# Mutating an antibody Fv against a putative redox protein

The target, a putative redox protein and regulator of disulfide bond formation from Alphaproteobacteria: MTTADRELDVRGLQCPLPVLRARKILLSMRAGEVLCVLADDPMAAIDLPHFCHENGHLHLGLTHLDGAQLHRIRRGPDRT

The starting antibody Fv: VH: QITLKESGPTLVKPTQTLTLTCTVSGFSDTLNLDHWIRQPPGKALEWLGVILDDDRTRYNAAFMSRLTITKDNSKNQVVLTMNNMDPVDTATYYCARLRLAVGTLAYWGQGTLVTVSS VL: DIQMTQSPSSLSASVGDRVTITCKASQDIKKYLAWYQQKPGKAPKLLIYDADTRLTGVPDRFSGSGYGTDFTFTISSLQPEDIATYFCQQYDRLPFTFGQGTKLEIK

Predicted structure:
């Protein structure tokens, strides 16, 4: 059993790689599915919510893990 | 089909080291955040620490000097070690796994009561 | 560390009553608050996360609200099986911290 629809580990990666990797995975997902991203670049805490806003995805939340962050992102609807 | 099960001694003498093992099954996630939490009788839950899938750990500062969390992925086990036990450490000890899409502790073991007494 | 303060500490109500429990965080935790039910001798059971989102399978009579520091948990019509201790937990940041609980009894 998995506890997210998709997982992405971008610890050790720095801007812009966490966003680029999240973008790629989200394009392969269906609307409404949840991607969970584990990141440790401080900029990811700013960049991932901004990316979601600009690209029609919903940033559900962020839990701080003392030097890492767990992001939860709901894939937005397809553009028609 | 998902289970977490704590095992270890139920009675420990003051100054001894407690070792508890959590056996986890039924998950296929690659990112795992496994936590230890305790509950003294009649009191609030206290978060002790977390170990991630890459073995990095974070500990509650109140317990940091005597607390170690380790992992054995070949046995699906997460191990709590707490040194220098004292009667105030008497509590039910739980292991729990964070549910990624929820962002917090959705899967808990039954817990095990550890009594620290002479 | 973020202190979580719950009120009341205990509560007695009749079947069918509306029950309200509050939780206050010492710092802004945004929406990252969970509510748990714990029956004697059992592990906590997660009911609500992100302040107001019910886990699948949790009955509609359980609800939550709040943002920032002030949060409310409500049982709209108390049932006999709802006897338990209820507590909040923040997960905005580590260490995760828990309210001291509200023991709910039926008259």
């Amino acid at each position: 059993m998995t506890t997210a629809d998709r997982e992405l580990d971008v610890r050790g990666l720095q801007c812009p790689l966490p966003v680029l990797r999240a973008r790629k995975i989200l394009l392969s997902m269906r609307a409404g599915e949840v991607l969970c991203v584990l990141a440790d670049d401080p900029m990811a805490a700013i960049d991932l919510p901004h990316f979601c806003h600009e690209n029609g995805h919903l940033h559900l939340g962020l839990t701080h893990l003392d030097g890492a962050q767990l992001h939860r992102i709901r894939r937005g609807p397809d553009r028609t | 089909q998902i289970t977490l099960k704590e095992s270890g001694p139920t009675l420990v003498k003051p100054t001894q080291t407690l070792t508890l093992t959590c056996t986890v099954s039924g998950f296929s996630d690659t990112l795992n955040l496994d936590h230890w939490i305790r509950q003294p009788p009649g009191k609030a839950l206290e978060w002790l620490g977390v170990i991630l899938d890459d073995d990095r750990t974070r500990y509650n500062a109140a317990f940091m000097s005597r607390l170690t969390i380790t992992k054995d992925n070949s046995k699906n086990q997460v191990v709590l070690t707490m040194n220098n036990m004292d009667p105030v450490d008497t509590a039910t000890y739980y292991c729990a796994r964070l549910r990624l899409a929820v962002g917090t502790l959705a899967y808990w073991g039954q817990g095990t009561l550890v009594t620290v007494s002479s | 560390d973020i202190q979580m303060t719950q009120s009341p500490s205990s509560l007695s109500a009749s079947v069918g009553d509306r029950v309200t429990i509050t939780c206050k965080a010492s710092q802004d935790i945004k929406k990252y608050l969970a509510w748990y039910q714990q029956k004697p001798g059992k592990a906590p059971k997660l009911l609500i996360y992100d302040a107001d989102t019910r886990l699948t399978g949790v009955p509609d009579r359980f609800s939550g609200s709040g943002y920032g520091t002030d949060f409310t948990f409500t049982i709209s019509s108390l049932q006999p099986e709802d006897i338990a201790t209820y507590f909040c937990q923040q997960y905005d940041r580590l260490p995760f911290t828990f309210g001291q609980g509200t023991k709910l009894e039926i008259k």

The site spanned the target's N-terminal tail (Met1 to Ala4), strands bearing Glu7, Cys36, Leu38, Thr63, Leu70 and Arg72, and loops bearing Arg11 and Asp66. All structures and binding effects here were computed, not observed. Numbering is sequential along each chain; antibody residues are marked VH or VL, and unmarked residues are the target's.

## VL Asp50Gln

VL Asp50, in CDR-L2, formed a salt bridge with Arg72. The predicted outcome of VL Asp50Gln was a large loss of binding. No reliable pose emerged, but neutral glutamine probably could not replace the charge pairing.

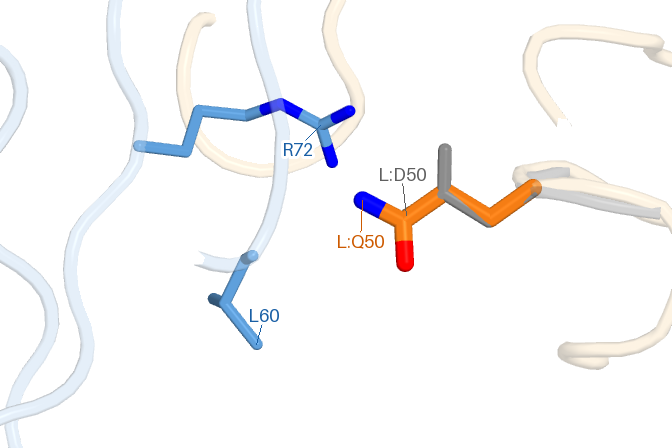
VL Asp50Gln overlaid on the earlier pose near Leu60 and Arg72, with the old side chain gray, the new one orange and target residues blue. Each close-up shows one of several predicted models, with close polar atoms joined by dashes; the text goes by what most predictions agree on, which may be fewer bonds.

## VH Asp54Arg and VL Asp50Thr

VH Asp54, in CDR-H2, paired with Arg11, as VL Asp50 did with Arg72. This mutant was worth a look because it severely impaired predicted binding. It could not be placed confidently, plausibly because both arginines lost an acidic partner.

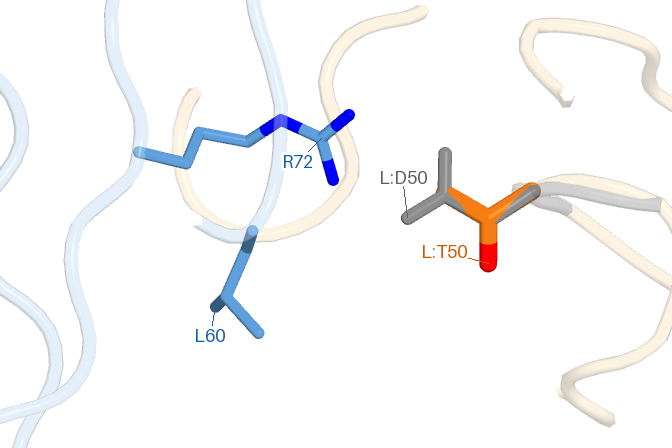
VL Asp50Thr overlaid on the earlier pose near Leu60 and Arg72.

## VH Ala101Lys and VL Tyr32Phe

VH Ala101, in CDR-H3, shared a backbone hydrogen bond with Thr3, while VL Tyr32, in CDR-L1, lay against Gly61 and Leu62 and bonded to the latter's backbone. When it came to this pair, modelled binding got worse. The lysine left Thr3 for Asp5, Val34 and Arg72, and phenylalanine, lacking a hydroxyl, kept only Gly61. Either change could have been responsible.

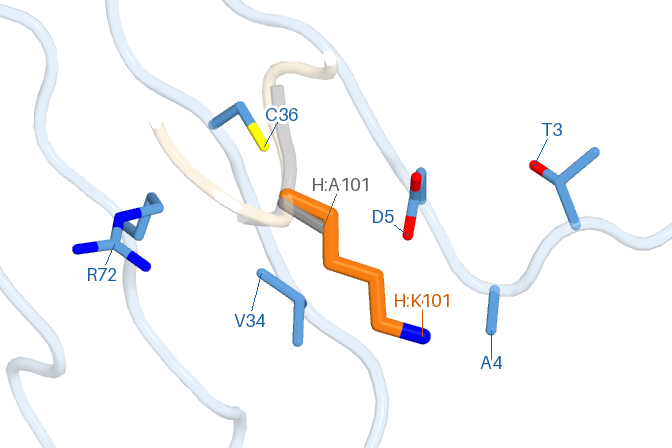
VH Ala101Lys with Thr3, Asp5, Val34 and Arg72.

## VH Leu100Gln and VH Val102Gln

In CDR-H3, VH Leu100 nestled among Thr3, Ala4, Glu7, Cys36 and Leu70, and the VH Val102 backbone bonded to Arg72. The computed outcome was a large loss of binding, with no dependable pose. A polar amide may have suited the leucine's partly hydrophobic niche poorly, though neither mutation was tested alone.

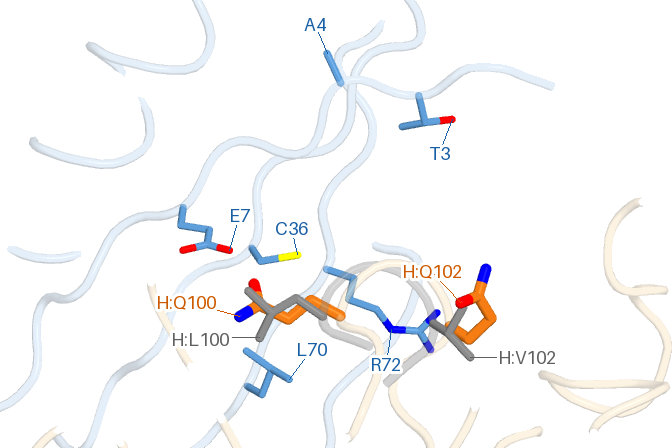
VH Leu100Gln and VH Val102Gln with Cys36, Leu70 and Arg72.

## VH Leu98Phe, VH Leu100Asn, VL Tyr32Asn and VL Leu94Ile

Both VH leucines touched Leu70, VL Tyr32 met Gly61 and Leu62, and VL Leu94 ran along His64 to Asp66. The combination merited attention because it impaired predicted binding. The pose shifted: VH Phe98 added Cys36 and VL Ile94 kept its contacts, but VH Asn100 lost Leu70 and VL Asn32 lost Gly61. The smaller, polar asparagines perhaps packed less well.

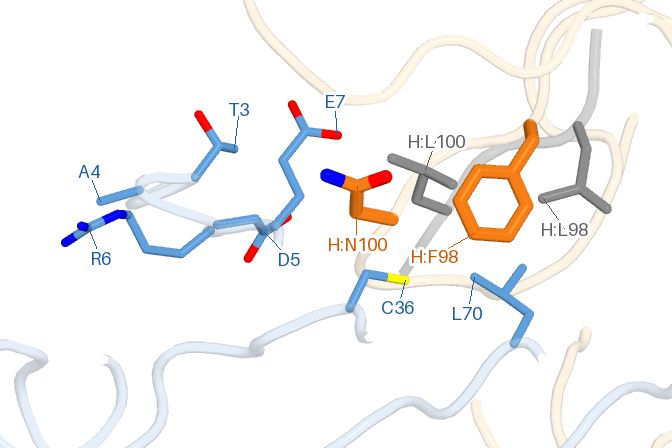
VH Leu100Asn and VH Leu98Phe with Asp5, Cys36 and Leu70.

## VH Asp53Tyr, VH Val102Asp, VH Tyr107His and VL Phe96Thr

VH Asp53 paired with Arg11 near Asp9, VH Val102 bonded to Arg72, VH Tyr107 touched Thr3, and VL Phe96 rested on Thr63. With these mutations, predicted binding got far worse. Without a trustworthy pose, the cause remained unclear.

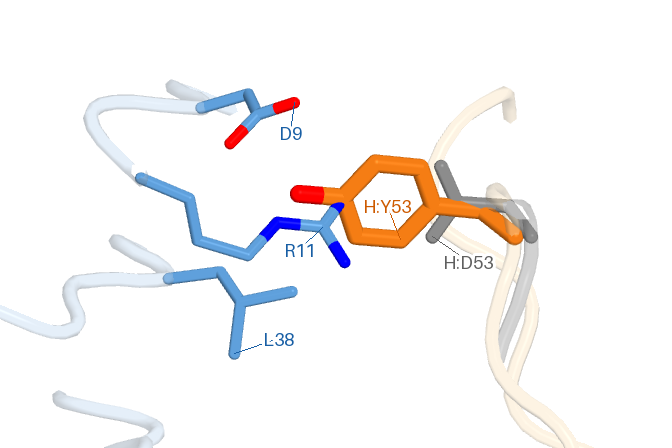
VH Asp53Tyr overlaid on the earlier pose near Asp9, Arg11 and Leu38.

## VH Leu31Ile

VH Leu31, in CDR-H1, lay against Glu7, Asp9 and Leu38, with a backbone hydrogen bond to Glu7. The predicted outcome of VH Leu31Ile was a gain in binding, making this the best design so far. Isoleucine kept that bond and the packing against Asp9 and Leu38. No new contact explained the gain; its beta-branched side chain may have steadied the loop.

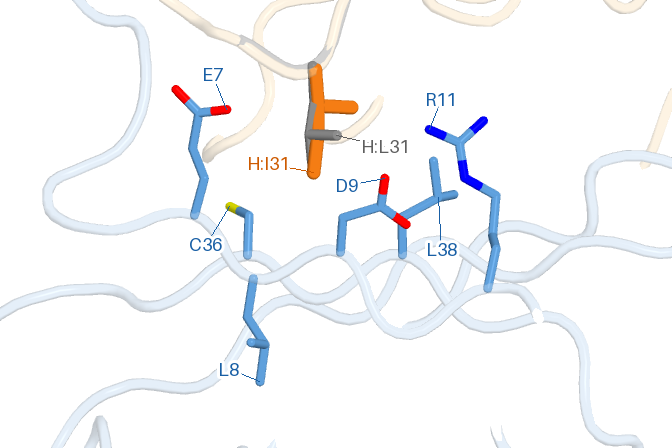
VH Leu31Ile with Glu7, Asp9 and Leu38.

## VL Phe96Leu

VL Phe96, in CDR-L3, rested on Thr63. VL Phe96Leu was instructive because it weakened modelled binding relative to the best design so far. Leucine made no lasting contact, and nearby backbone bonds to Thr63 and His64 disappeared, suggesting that the ring supported this loop against the strand.

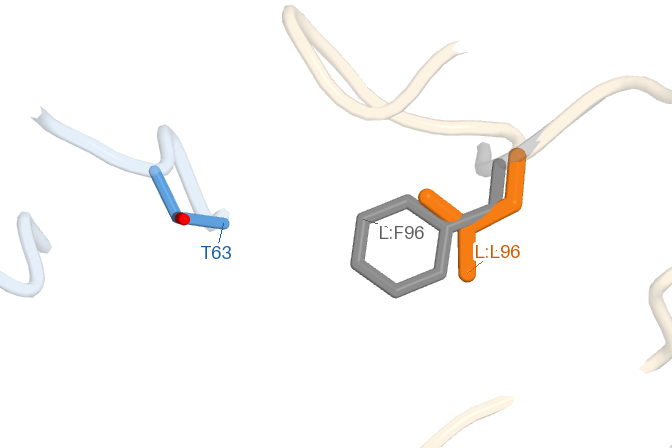
VL Phe96Leu with Thr63.

## VH Ile31Phe and VL Tyr32Phe

VH Ile31 touched Asp9 and Leu38 and bonded to Glu7, while VL Tyr32 bonded to Leu62. When both became phenylalanine, predicted binding got worse. VH Phe31 additionally reached Cys36 and Leu70, but both hydrogen bonds vanished. Extra packing apparently did not make up for them.

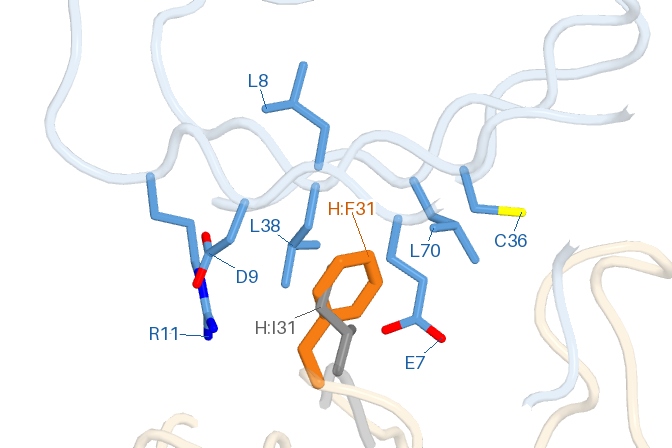
VH Ile31Phe with Glu7, Cys36, Leu38 and Leu70.

## VH Val102Tyr

VH Val102 held Arg72 through its backbone. The computed outcome of VH Val102Tyr was a loss of binding. The bond survived and the ring found no partner, so the contacts left this loss unexplained.

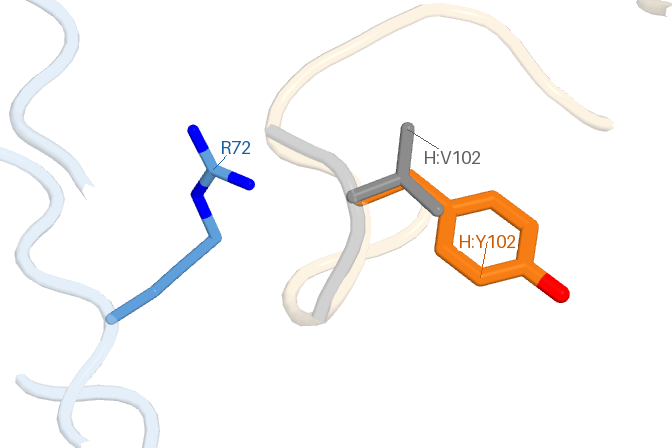
VH Val102Tyr with Arg72.

## VH Asp29Glu, VH Asp53Asn, VH Arg56Lys and VL Tyr91His

VH Asp29, in CDR-H1, held Thr2 and Thr3 but sat near acidic Glu7; VH Asp53 paired with Arg11 but sat near Asp9. VH Arg56 grazed Asp40, and the VL Tyr91 backbone bonded to Thr63. This mutant deserved a look because it improved predicted binding, and all four mutations were carried forward.

VL His91 kept the backbone bond, while the three new VH residues only brushed the target. Relief of repulsion between acids may have outweighed the lost contacts, although no mutation could be credited individually.

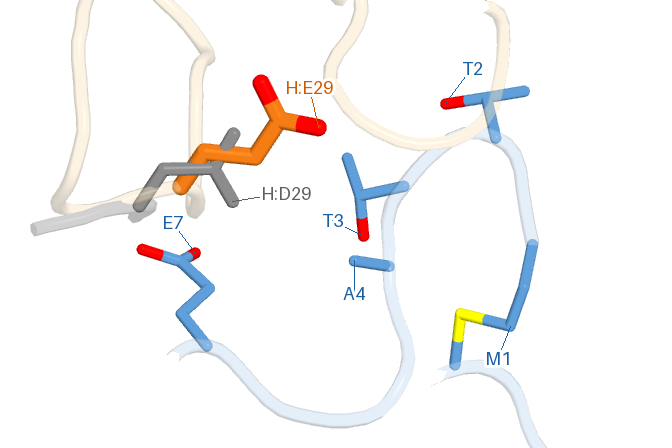
VH Asp29Glu with Thr2, Thr3, Ala4 and Glu7.

## VH Arg99His and VL Leu55Phe

VH Arg99, in CDR-H3, now bonded to the Thr2 backbone, while VL Leu55, in CDR-L2, had no stable target contact. When it came to this pair, modelled binding got better, and both mutations were kept. VH His99 bonded to and packed against Thr3, VL Phe55 still had no steady partner, and VH Ile2, VH Gly26 and VH Ser28 engaged Met1. Together, the mutations may have seated the tail better.

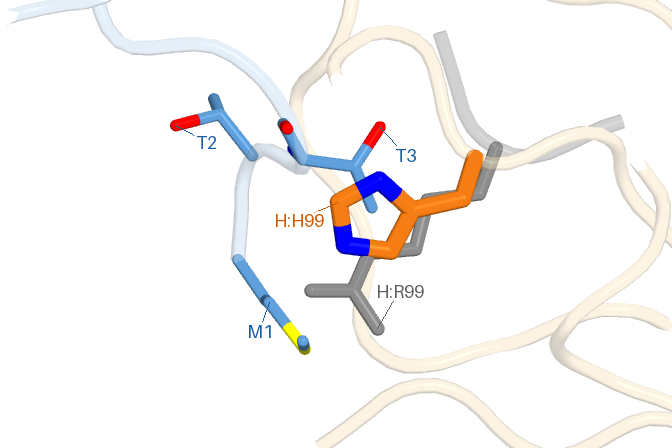
VH Arg99His with Met1, Thr2 and Thr3.

## VH Glu29Arg and VH Asp54Trp

In the best design so far, VH Glu29 hydrogen-bonded to Thr3 and VH Asp54 paired with Arg11. The predicted outcome of replacing both was a large loss of binding. VH Arg29 gained a salt bridge with Glu7, but VH Trp54 made no steady contact and Met1 was released. The new bridge apparently could not offset those losses.

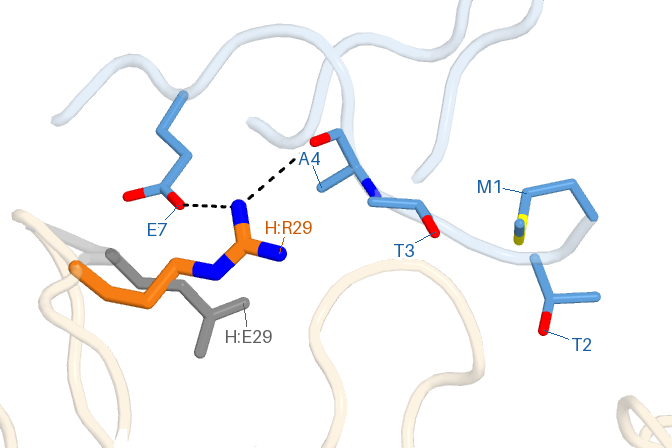
VH Glu29Arg with Met1, Thr3, Ala4 and Glu7.

## VH Asp54Trp, VH Lys56Asn, VH Tyr107Lys and VL Tyr49His

VH Asp54 paired with Arg11 near VH Lys56, VH Tyr107 touched Thr3, and framework residue VL Tyr49 grazed Arg72. The set was notable because it sharply impaired computed binding. VH Trp54 merely leaned on Arg11, VH Lys107 lost Thr3, and the other two made marginal contacts. Losing the salt bridge and tail packing probably contributed.

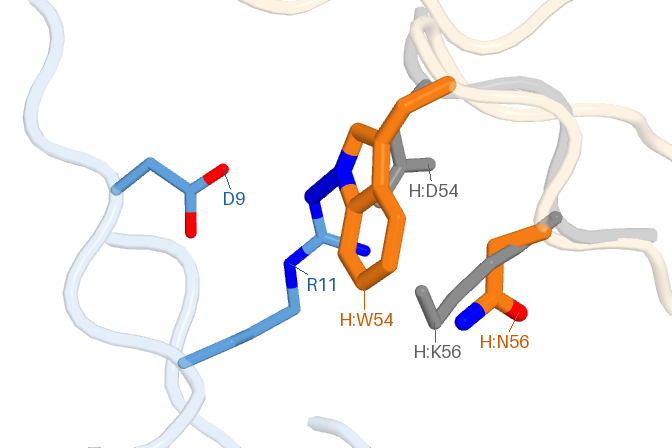
VH Asp54Trp and VH Lys56Asn with Asp9 and Arg11.

## VL Asp50Thr

VL Asp50 still paired with Arg72. With VL Asp50Thr alone, predicted binding got far worse. Threonine found no stable partner, VH Asp54 lost Arg11, and VH Leu100 lost Leu70. Together with the glutamine mutant, this suggested that the charge anchored the wider interface.

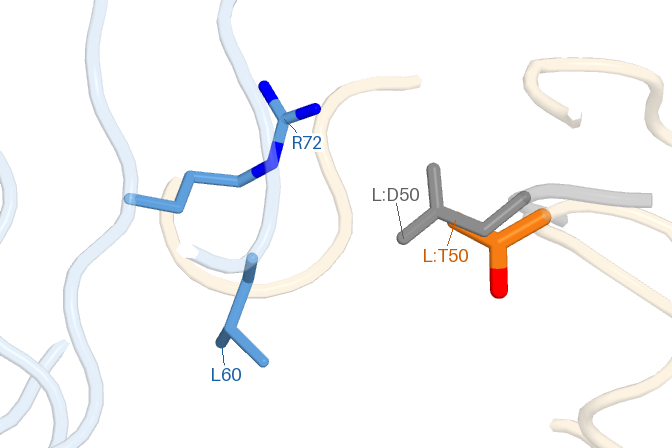
VL Asp50Thr with Leu60 and Arg72.

## VH Asn53Lys and VL Asp92Ser

VH Asn53 skimmed Asp9 and Arg11, and VL Asp92, in CDR-L3, shared a backbone hydrogen bond with His64. The predicted outcome was no real change in binding, and neither mutation was kept. Lysine made no lasting contact and serine preserved the bond, so these side chains seemed to matter little.

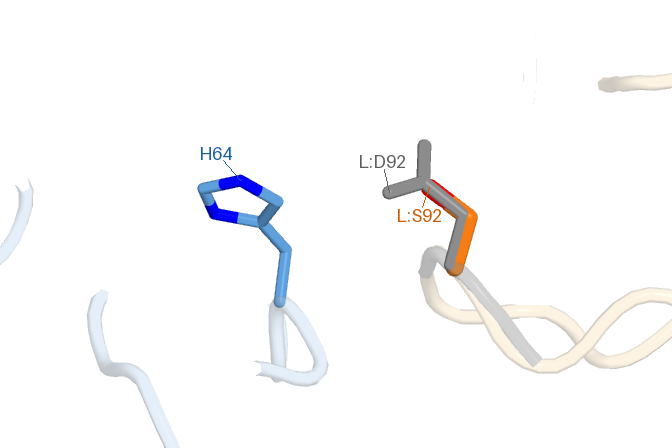
VL Asp92Ser with His64.

## VH Glu29His

VH Glu29 lay against Thr2 and bonded to both the backbone and side chain of Thr3. VH Glu29His was worth examining because it reduced modelled binding. Histidine turned to Glu7, and the backbone bonds to Met1 were lost. As with arginine here, engaging Glu7 seemed to cost the grip on the tail.

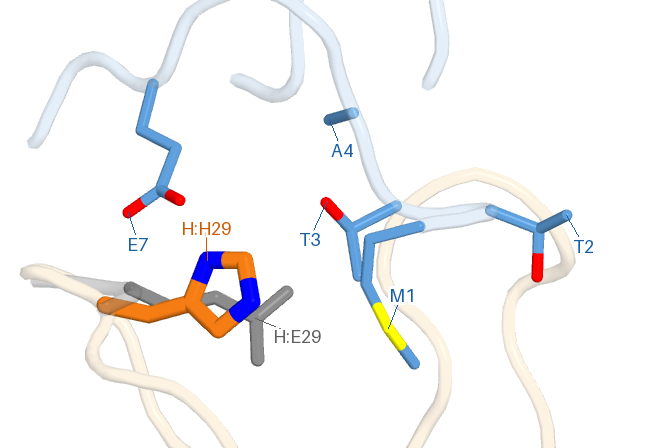
VH Glu29His with Met1, Thr3 and Glu7.

## VH Arg58Lys

VH Arg58, in CDR-H2, bonded to the backbones of Leu65 and Asp66. When it came to VH Arg58Lys, predicted binding stayed about where it was, and arginine was retained. Lysine held only Asp66, which apparently sufficed.

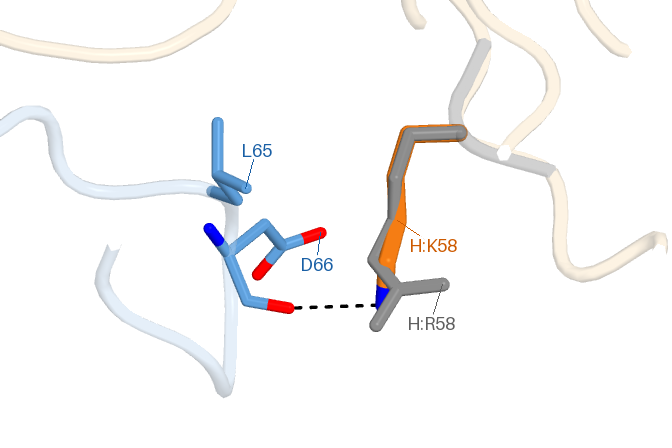
VH Arg58Lys with Leu65 and Asp66.

## The final design

The best design overall carried VH Asp29Glu, VH Leu31Ile, VH Asp53Asn, VH Arg56Lys, VH Arg99His, VL Leu55Phe and VL Tyr91His, and was predicted to bind far better than the starting Fv.

Its sequence: VH: QITLKESGPTLVKPTQTLTLTCTVSGFSETINLDHWIRQPPGKALEWLGVILNDDKTRYNAAFMSRLTITKDNSKNQVVLTMNNMDPVDTATYYCARLHLAVGTLAYWGQGTLVTVSS VL: DIQMTQSPSSLSASVGDRVTITCKASQDIKKYLAWYQQKPGKAPKLLIYDADTRFTGVPDRFSGSGYGTDFTFTISSLQPEDIATYFCQQHDRLPFTFGQGTKLEIK

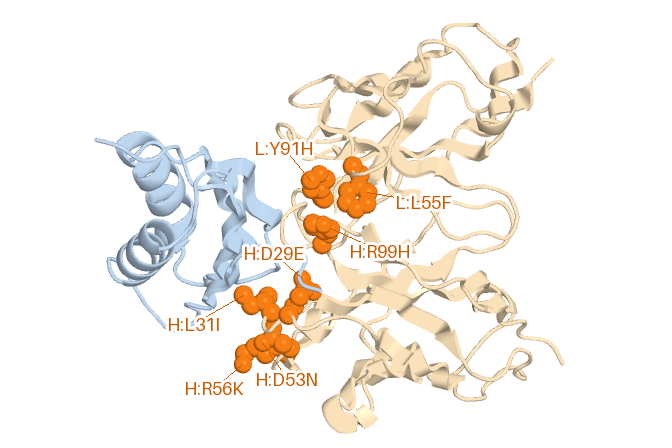
The final complex, with the target pale blue, the antibody pale orange and the mutated side chains as orange spheres.

## What this target wants from a binder

The predictions favored acidic partners for the target's arginines: most clearly VL Asp50 for Arg72, and probably VH Asp54 for Arg11, which was only changed in combination. They favored isoleucine at VH 31 against Leu38, an aromatic ring at VL 96 against Thr63, and a carboxylate at VH 29 to hydrogen-bond with Thr3. Combined mutants suggested keeping hydrophobic VH Leu100 against Cys36 and Leu70, the VL Tyr32 hydroxyl for Leu62, and VH His99 beside the tail.

VH 53, VH 58 and VL 92 appeared more tolerant. The predictions argued against removing the two anchoring acids, putting polar amides at VH 100 or a bulky ring at VH 102, and trading hydrogen bonds to the tail for new contacts with Glu7.